# Substitutions in a nanobody against a DUF4177 domain protein

The target was a DUF4177 domain-containing protein from Nocardioidaceae, possibly a single domain of it: MHDYGERIVEAAPDAVLEWLKTSAGSAGWTLLAVDDFGRGQHVTWVDAGDRSSRKAQLVAVVTPLDRGGCRVHLRER

The starting design was a nanobody (VHH): QVQLQESGGGLVQAGGSLRLSCAVSGSISSILIMGWYRQAPGKQREFVASINNAGLALYRDSVKGRFTISRDNAKNTVYLQMNSLKPEDTAVYYCNAQKGFSFDDDSEDNYWGQGTQVTVSS

Modelled complex:
């Protein structure tokens, strides 16, 4: 399980989500789910090329900030 | 393995324009994400703009509409066109390149330039 870090991005959460989806897609990740948890969103991808029985998942947690922008935390599980 | 060289910084009056360039040494075709960050003295480094391999740009809200990031893969170069500059834009601007989809600044897939100073006088 890898932690790919986090960043504060002072951009609208919807713009950040679209940017994340296209970036992960370019990196070979296939979108699995977008889940809204009230205080943010979880985006989950699967590695389409992963042939193991324990397919890797990439997860982004996008948390809107009170003063604008969002925190994005990226990890692989 | 990847080296980044920024250029185009300098001193400019408020309302003026600058174009930053980031020349990429090595294989730009393996770079998924290019970006610009900036840091003023005593402050944390902050996001300015990013562009991915799909050509989608993302901007910090305070620069949106004034700055434009672009990527020229044939020239191995990323640009930041900065218009309507304000004193608040004064900072060292850093080019960033990511071969992997990661926000870990210490990752072997994450590369930083040395920075170029932008100073905007009133």
């Amino acid at each position: 399980m890898h932690d790919y870090g986090e960043r504060i991005v002072e951009a609208a959460p919807d713009a950040v989500l679209e940017w994340l989806k296209t970036s992960a897609g370019s990196a070979g990740w296939t979108l699995l789910a977008v889940d809204d948890f009230g205080r943010g969103q979880h985006v989950t991808w699967v590695d389409a090329g992963d042939r193991s029985s324990r397919k890797a998942q990439l997860v982004a947690v996008v948390t809107p900030l009170d003063r604008g922008g969002c925190r994005v935390h990226l990890r692989e599980r | 393995q990847v080296q980044l060289q920024e250029s185009g910084g300098g001193l400019v009056q408020a309302g003026g324009s600058l174009r930053l360039s980031c020349a990429v040494s090595g294989s730009i075709s393996s770079i998924l994400i290019m970006g610009w960050y900036r840091q003023a003295p005593g402050k944390q480094r902050e996001f300015v703009a990013s562009i991915n391999n799909a050509g989608l740009a993302l901007y910090r809200d305070s620069v949106k509409g004034r700055f434009t990031i672009s990527r020229d893969n044939a020239k191995n170069t990323v640009y930041l066109q900065m218009n309507s500059l304000k004193p608040e834009d004064t900072a060292v601007y850093y080019c960033n390149a990511q071969k992997g989809f990661s926000f870990d600044d210490d990752s072997e897939d994450n590369y930083w330039g040395q920075g170029t100073q932008v100073t905007v006088s009133s």

All structures and outcomes here came from computation, not measurement. Numbering is sequential along each chain, not an antibody scheme.

The nanobody sat across a strand and a helix. Its CDR3 formed backbone hydrogen bonds with target Tyr4, and its Tyr37 and Asp105 engaged target Arg7 on the same strand. CDR1 and CDR2 covered the helix around target Trp19, while framework Arg60 and Asp61 held target Glu10.

## p.Ser50Thr

Ser50 in CDR2 rested against target Trp19. With threonine, the modelled interaction was essentially unchanged. Thr50 kept the contact and added a hydrogen bond to Trp19, but binder Asp104 lost its backbone bond to target Tyr4, perhaps offsetting any gain. Serine stayed.

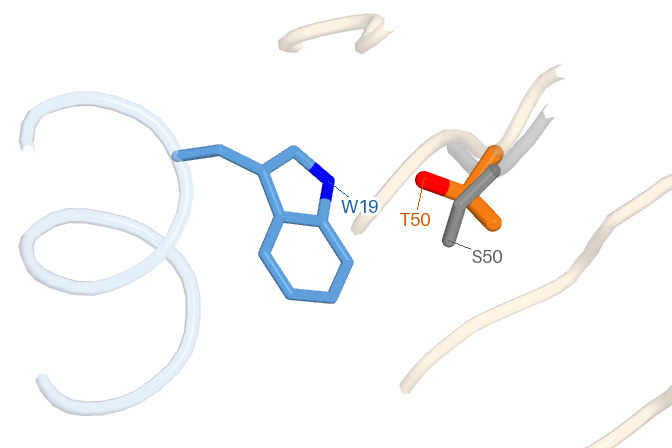
p.Ser50Thr beside target Trp19, with the old side chain gray, the new one orange and target residues blue. Throughout, dashed lines are the polar contacts of just the one model drawn; the text follows the consensus of the predictions, so the two can differ.

## p.Leu58Met

The binder's Leu58, in CDR2, nestled among target Ala11, Ala15, Val16 and Trp19. The methionine mutant was a poorer predicted binder. It reached target Val9 but left Ala15, suggesting that branched leucine fitted this hydrophobic patch better than a flexible chain.

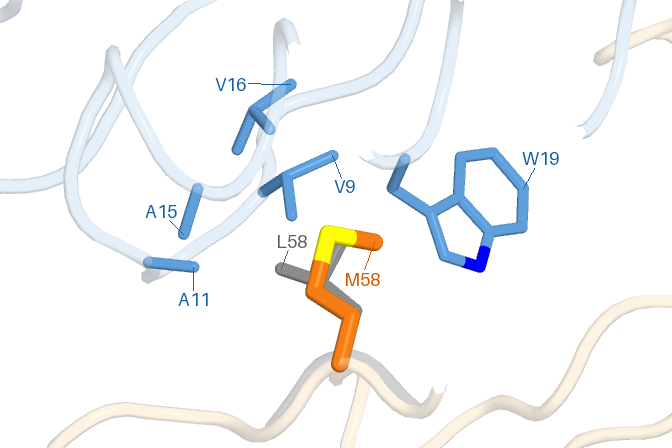
p.Leu58Met among target Val9, Ala11, Ala15, Val16 and Trp19.

## p.Gln98Asp

Gln98 in CDR3 only grazed target Arg7. Aspartate weakened the modelled interaction. Despite its complementary charge, it made no lasting target contact, probably because it was too short.

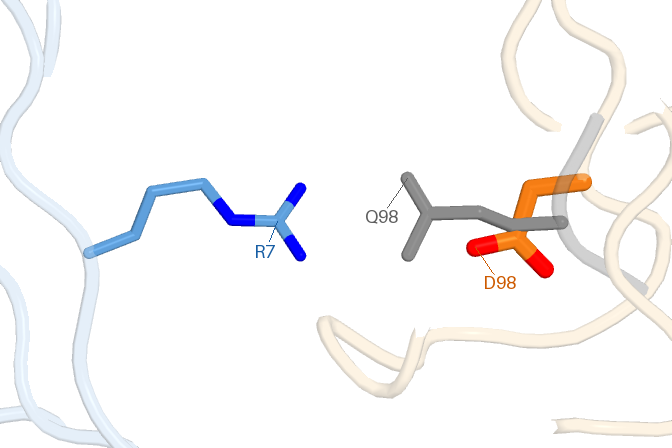
p.Gln98Asp with target Arg7.

## p.Phe103Met

Phe103 in CDR3 bonded to target Tyr4 through its backbone and lay against target Gly5, Glu6, Arg7, Val72 and Leu74. Methionine gave a comparable predicted binder, and phenylalanine stayed. Met103 lost Val72 but kept the Tyr4 bond and made a backbone bond to Arg7, so the ring seemed dispensable.

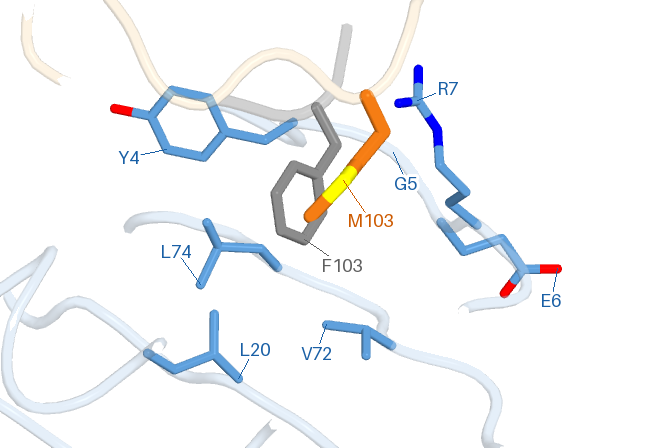
p.Phe103Met with target Tyr4 to Arg7, Val72 and Leu74.

## p.Leu58Tyr

Tyrosine replaced the binder leucine that touched target Ala11, Ala15, Val16 and Trp19. The modelled interaction became far weaker, and no reliable pose emerged. The patch plausibly had no room for a large, polar-tipped ring.

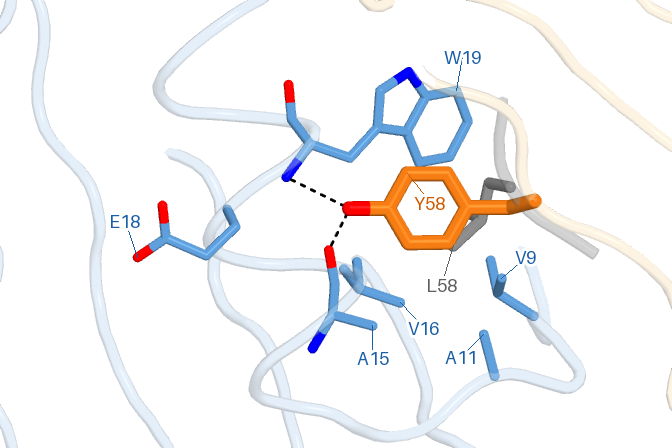
p.Leu58Tyr with target Val9, Ala11, Ala15, Val16 and Trp19.

## p.Asn52Met

Asn52 in CDR2 hydrogen-bonded to target Thr22 and Ser23. This mutant was a much poorer predicted binder and could not be placed with confidence. Methionine lacks the amide that suited those hydroxyl-bearing residues, a likely cause.

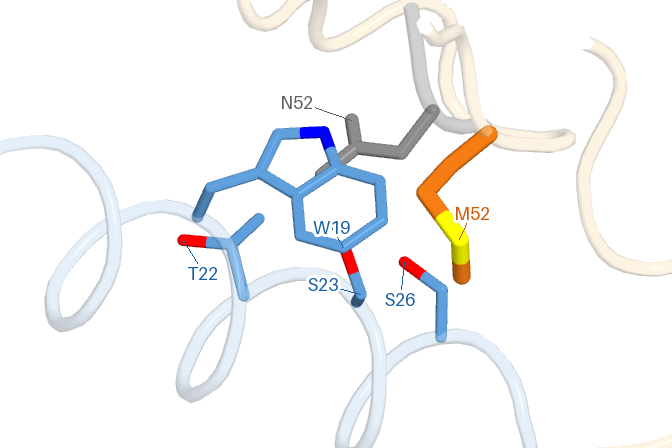
p.Asn52Met near target Trp19, Thr22, Ser23 and Ser26.

## p.Phe101Leu

Phe101 in CDR3 touched the target's Leu20, Ser23, Ala24, Leu58 and Leu74. With leucine the modelled interaction got stronger, and this mutant became the baseline. Leu101 traded target Leu20 and Leu58 for Tyr4 and Ala27. The smaller side chain may have settled more easily between helix and sheet.

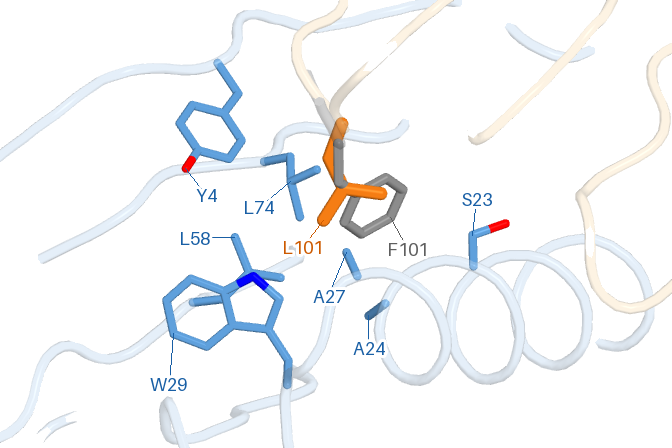
p.Phe101Leu with target Tyr4, Ser23, Ala24, Ala27, Leu58 and Leu74.

## p.Phe103Leu

Binder Phe103 now had backbone bonds to target Tyr4 and Arg7 and touched Gly5, Glu6, Arg7 and Val72. Leucine left predicted binding about level and was not adopted. All those contacts survived, again suggesting that backbone pairing and a sizeable hydrophobe were enough.

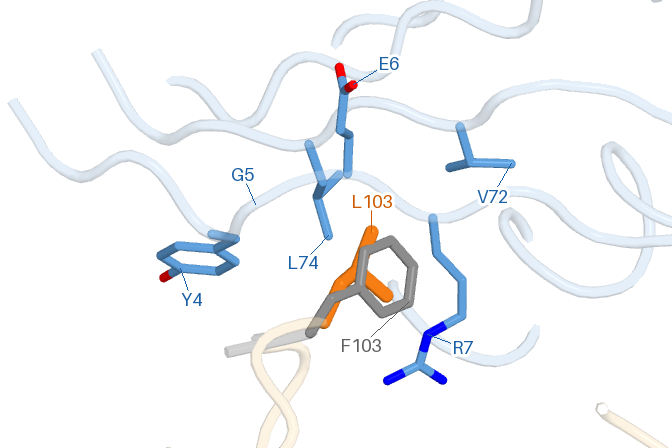
p.Phe103Leu with target Tyr4 to Arg7, Val72 and Leu74.

## p.Leu56Gly and p.Leu101Phe

Leu56 in CDR2 covered target Glu18, Trp19 and Thr22, while binder Leu101 touched target Tyr4, Ser23, Ala24, Ala27 and Leu74. Together the substitutions made a poorer predicted binder. Gly56 hardly reached Trp19, and Phe101 gave up Tyr4 and Ala27. Phenylalanine had already trailed leucine there, so any cost of glycine was unclear.

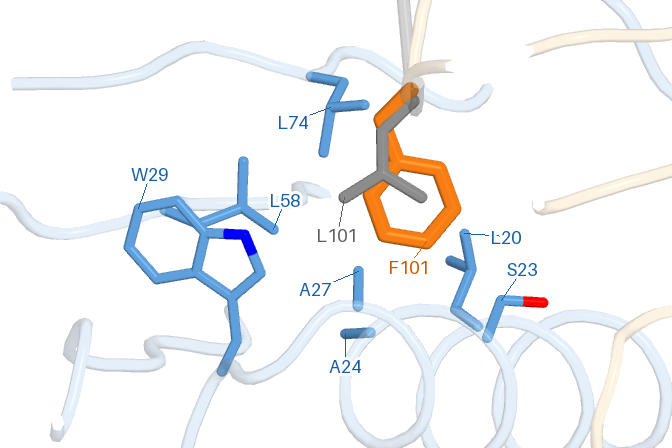
p.Leu101Phe with target Leu20, Ser23, Ala24, Ala27, Leu58 and Leu74.

## p.Ala57Asp

Ala57 in CDR2 had no persistent contact with the target. The modelled interaction got weaker with aspartate. Asp57 made none either, so the contacts did not explain the result.

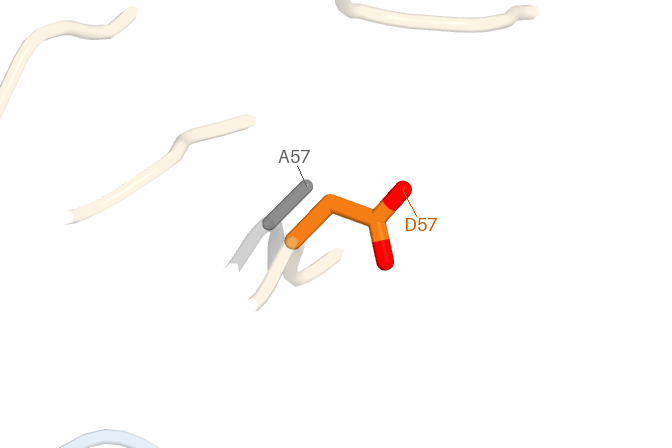
p.Ala57Asp, with no target residue close enough to draw.

## p.Ser102Val and p.Asp105Gln

In CDR3, Ser102 leaned on target Tyr4 and Asp105 formed a salt bridge with target Arg7. The double mutant was a poorer predicted binder. Val102 still met Tyr4, but neutral Gln105 only brushed Arg7. The lost salt bridge was a plausible cause, though neither substitution was tested alone.

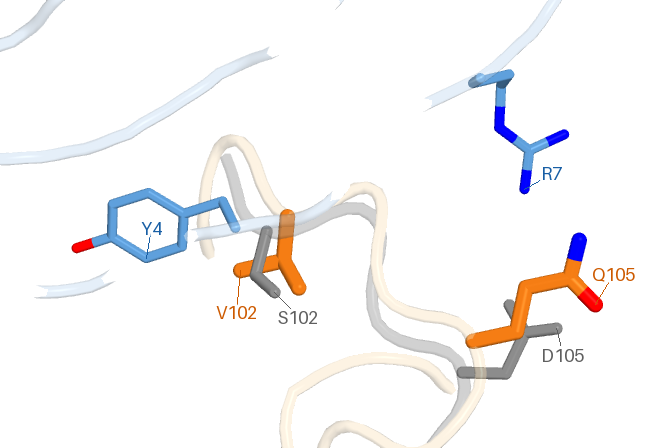
p.Ser102Val and p.Asp105Gln with target Tyr4 and Arg7.

## p.Ala54Val and p.Leu56Lys

In CDR2, Ala54 skimmed target Thr22 and Ser26, and Leu56 lay over target Glu18, Trp19 and Thr22. The pair gave a better predicted binder and was carried forward. Val54 remained peripheral, and Lys56 kept only Trp19. Lysine might suit this acidic target, but no salt bridge with Glu18 appeared, and neither substitution could be credited alone.

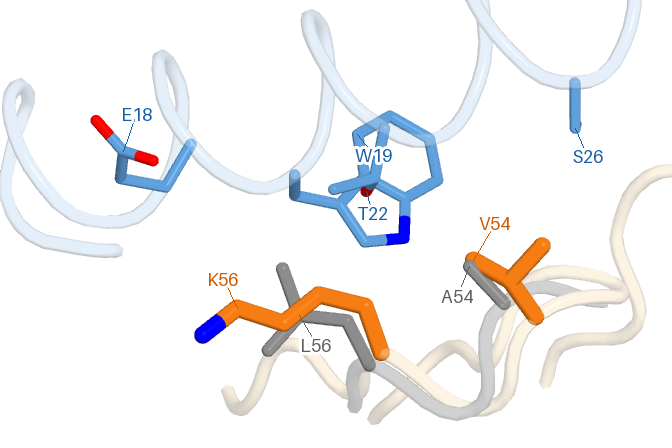
p.Ala54Val and p.Leu56Lys with target Glu18, Trp19, Thr22 and Ser26.

## p.Leu32Tyr

Leu32 in CDR1 sat against target Ser26 and Ala27. Tyrosine made the modelled interaction much weaker. It kept only Ala27, and binder Leu101 and Ser102 lost target Tyr4, hinting that the bulky ring disturbed the neighbouring CDR3.

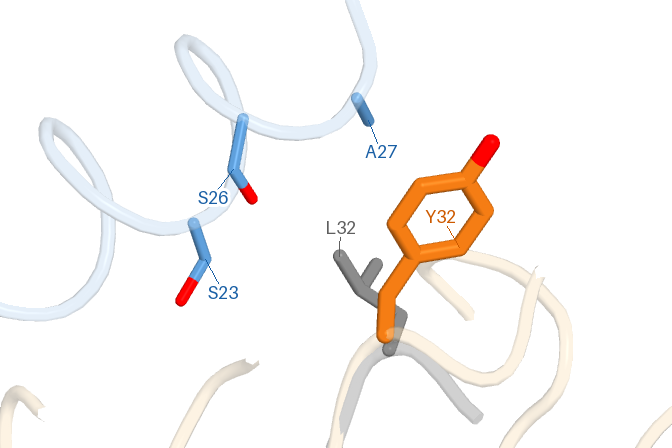
p.Leu32Tyr with target Ser23, Ser26 and Ala27.

## p.Asn53Ser and p.Val54Ser

Asn53 in CDR2 hydrogen-bonded to target Ser26, and binder Val54 lightly touched target Thr22 and Ser26. Two serines made a poorer predicted binder. Both the bond and the light contacts persisted, leaving no evident explanation.

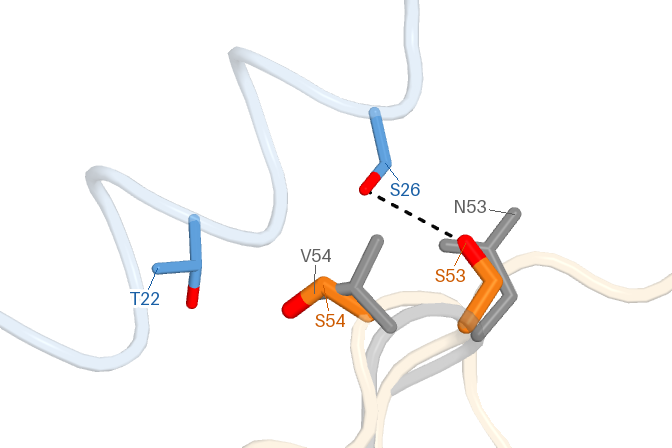
p.Asn53Ser and p.Val54Ser with target Thr22 and Ser26.

## p.Gln98Phe

In this baseline, binder Gln98 hydrogen-bonded to target Arg7. The phenylalanine mutant was a far poorer predicted binder, without a trustworthy pose. Taken with the aspartate result, this suggested that the position needed both reach and polarity.

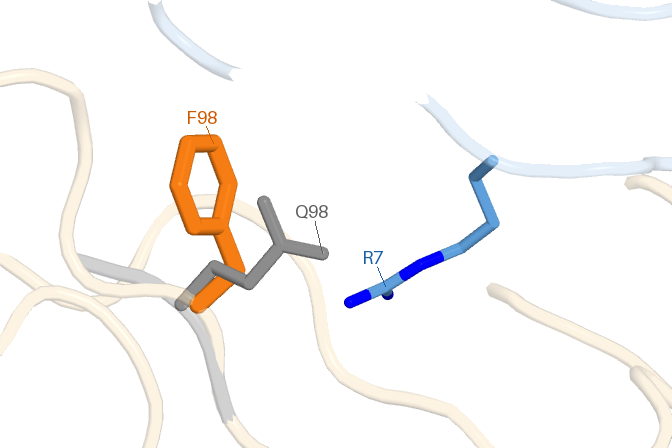
p.Gln98Phe laid onto the earlier design's pose, with target Arg7.

## p.Asn110Ser

Asn110 in CDR3 made glancing contact with target Arg7. The modelled interaction weakened with serine. Ser110 no longer held that contact, and binder Ser102 lost target Tyr4, so the asparagine may have helped position the loop.

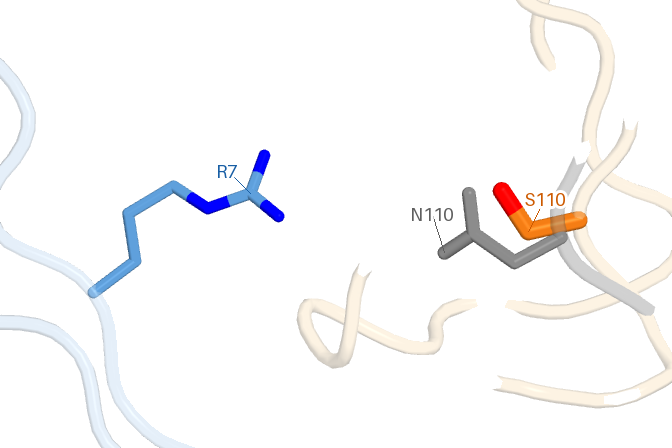
p.Asn110Ser with target Arg7.

## p.Asn96Glu

Asn96, at the base of CDR3, scarcely touched target Arg7. Glutamate produced a better predicted binder and was kept. It formed a salt bridge with Arg7, apparently supplying both the charge and the length needed.

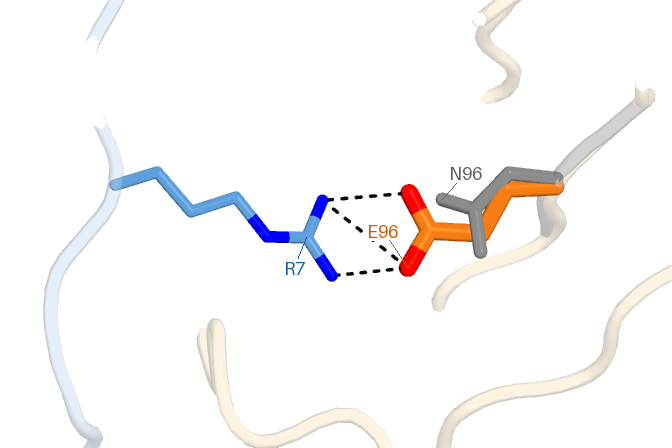
p.Asn96Glu with target Arg7.

## The final design and what the target wants

The best design combined p.Ala54Val, p.Leu56Lys, p.Asn96Glu and p.Phe101Leu. It was a far better predicted binder than the start, with a confidently modelled interface.

Its sequence was: QVQLQESGGGLVQAGGSLRLSCAVSGSISSILIMGWYRQAPGKQREFVASINNVGKALYRDSVKGRFTISRDNAKNTVYLQMNSLKPEDTAVYYCEAQKGLSFDDDSEDNYWGQGTQVTVSS

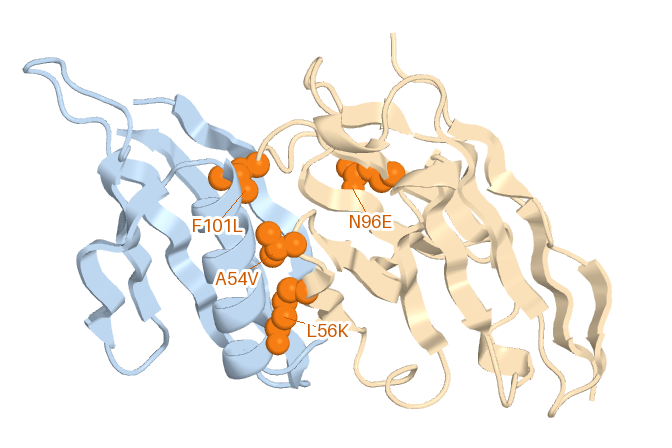
The final complex, with the target pale blue, the binder pale orange and side chains that differ from the start as orange spheres.

Along the target's strand, the predictions favored surrounding Arg7 with polar and acidic binder residues: Tyr37, Glu96, Gln98, Asp105 and Asn110. Binder positions 103 and 104 paired with target Tyr4 through the backbone, and 103 accepted phenylalanine, methionine or leucine. The binder's Arg60 and Asp61 held target Glu10, though neither was varied.

Along the helix, the predictions favored leucine at binder positions 32, 58 and 101, a small hydroxyl side chain at 50 against target Trp19, and Asn52 for target Thr22 and Ser23. Binder Val54 and Lys56 were supported only as a pair.

The clearest things to avoid were aromatic rings at binder positions 32, 58 and 98, and methionine at 52. Aspartate at 57 or 98 was also disfavored: added negative charge helped the predicted interaction only where it reached target Arg7.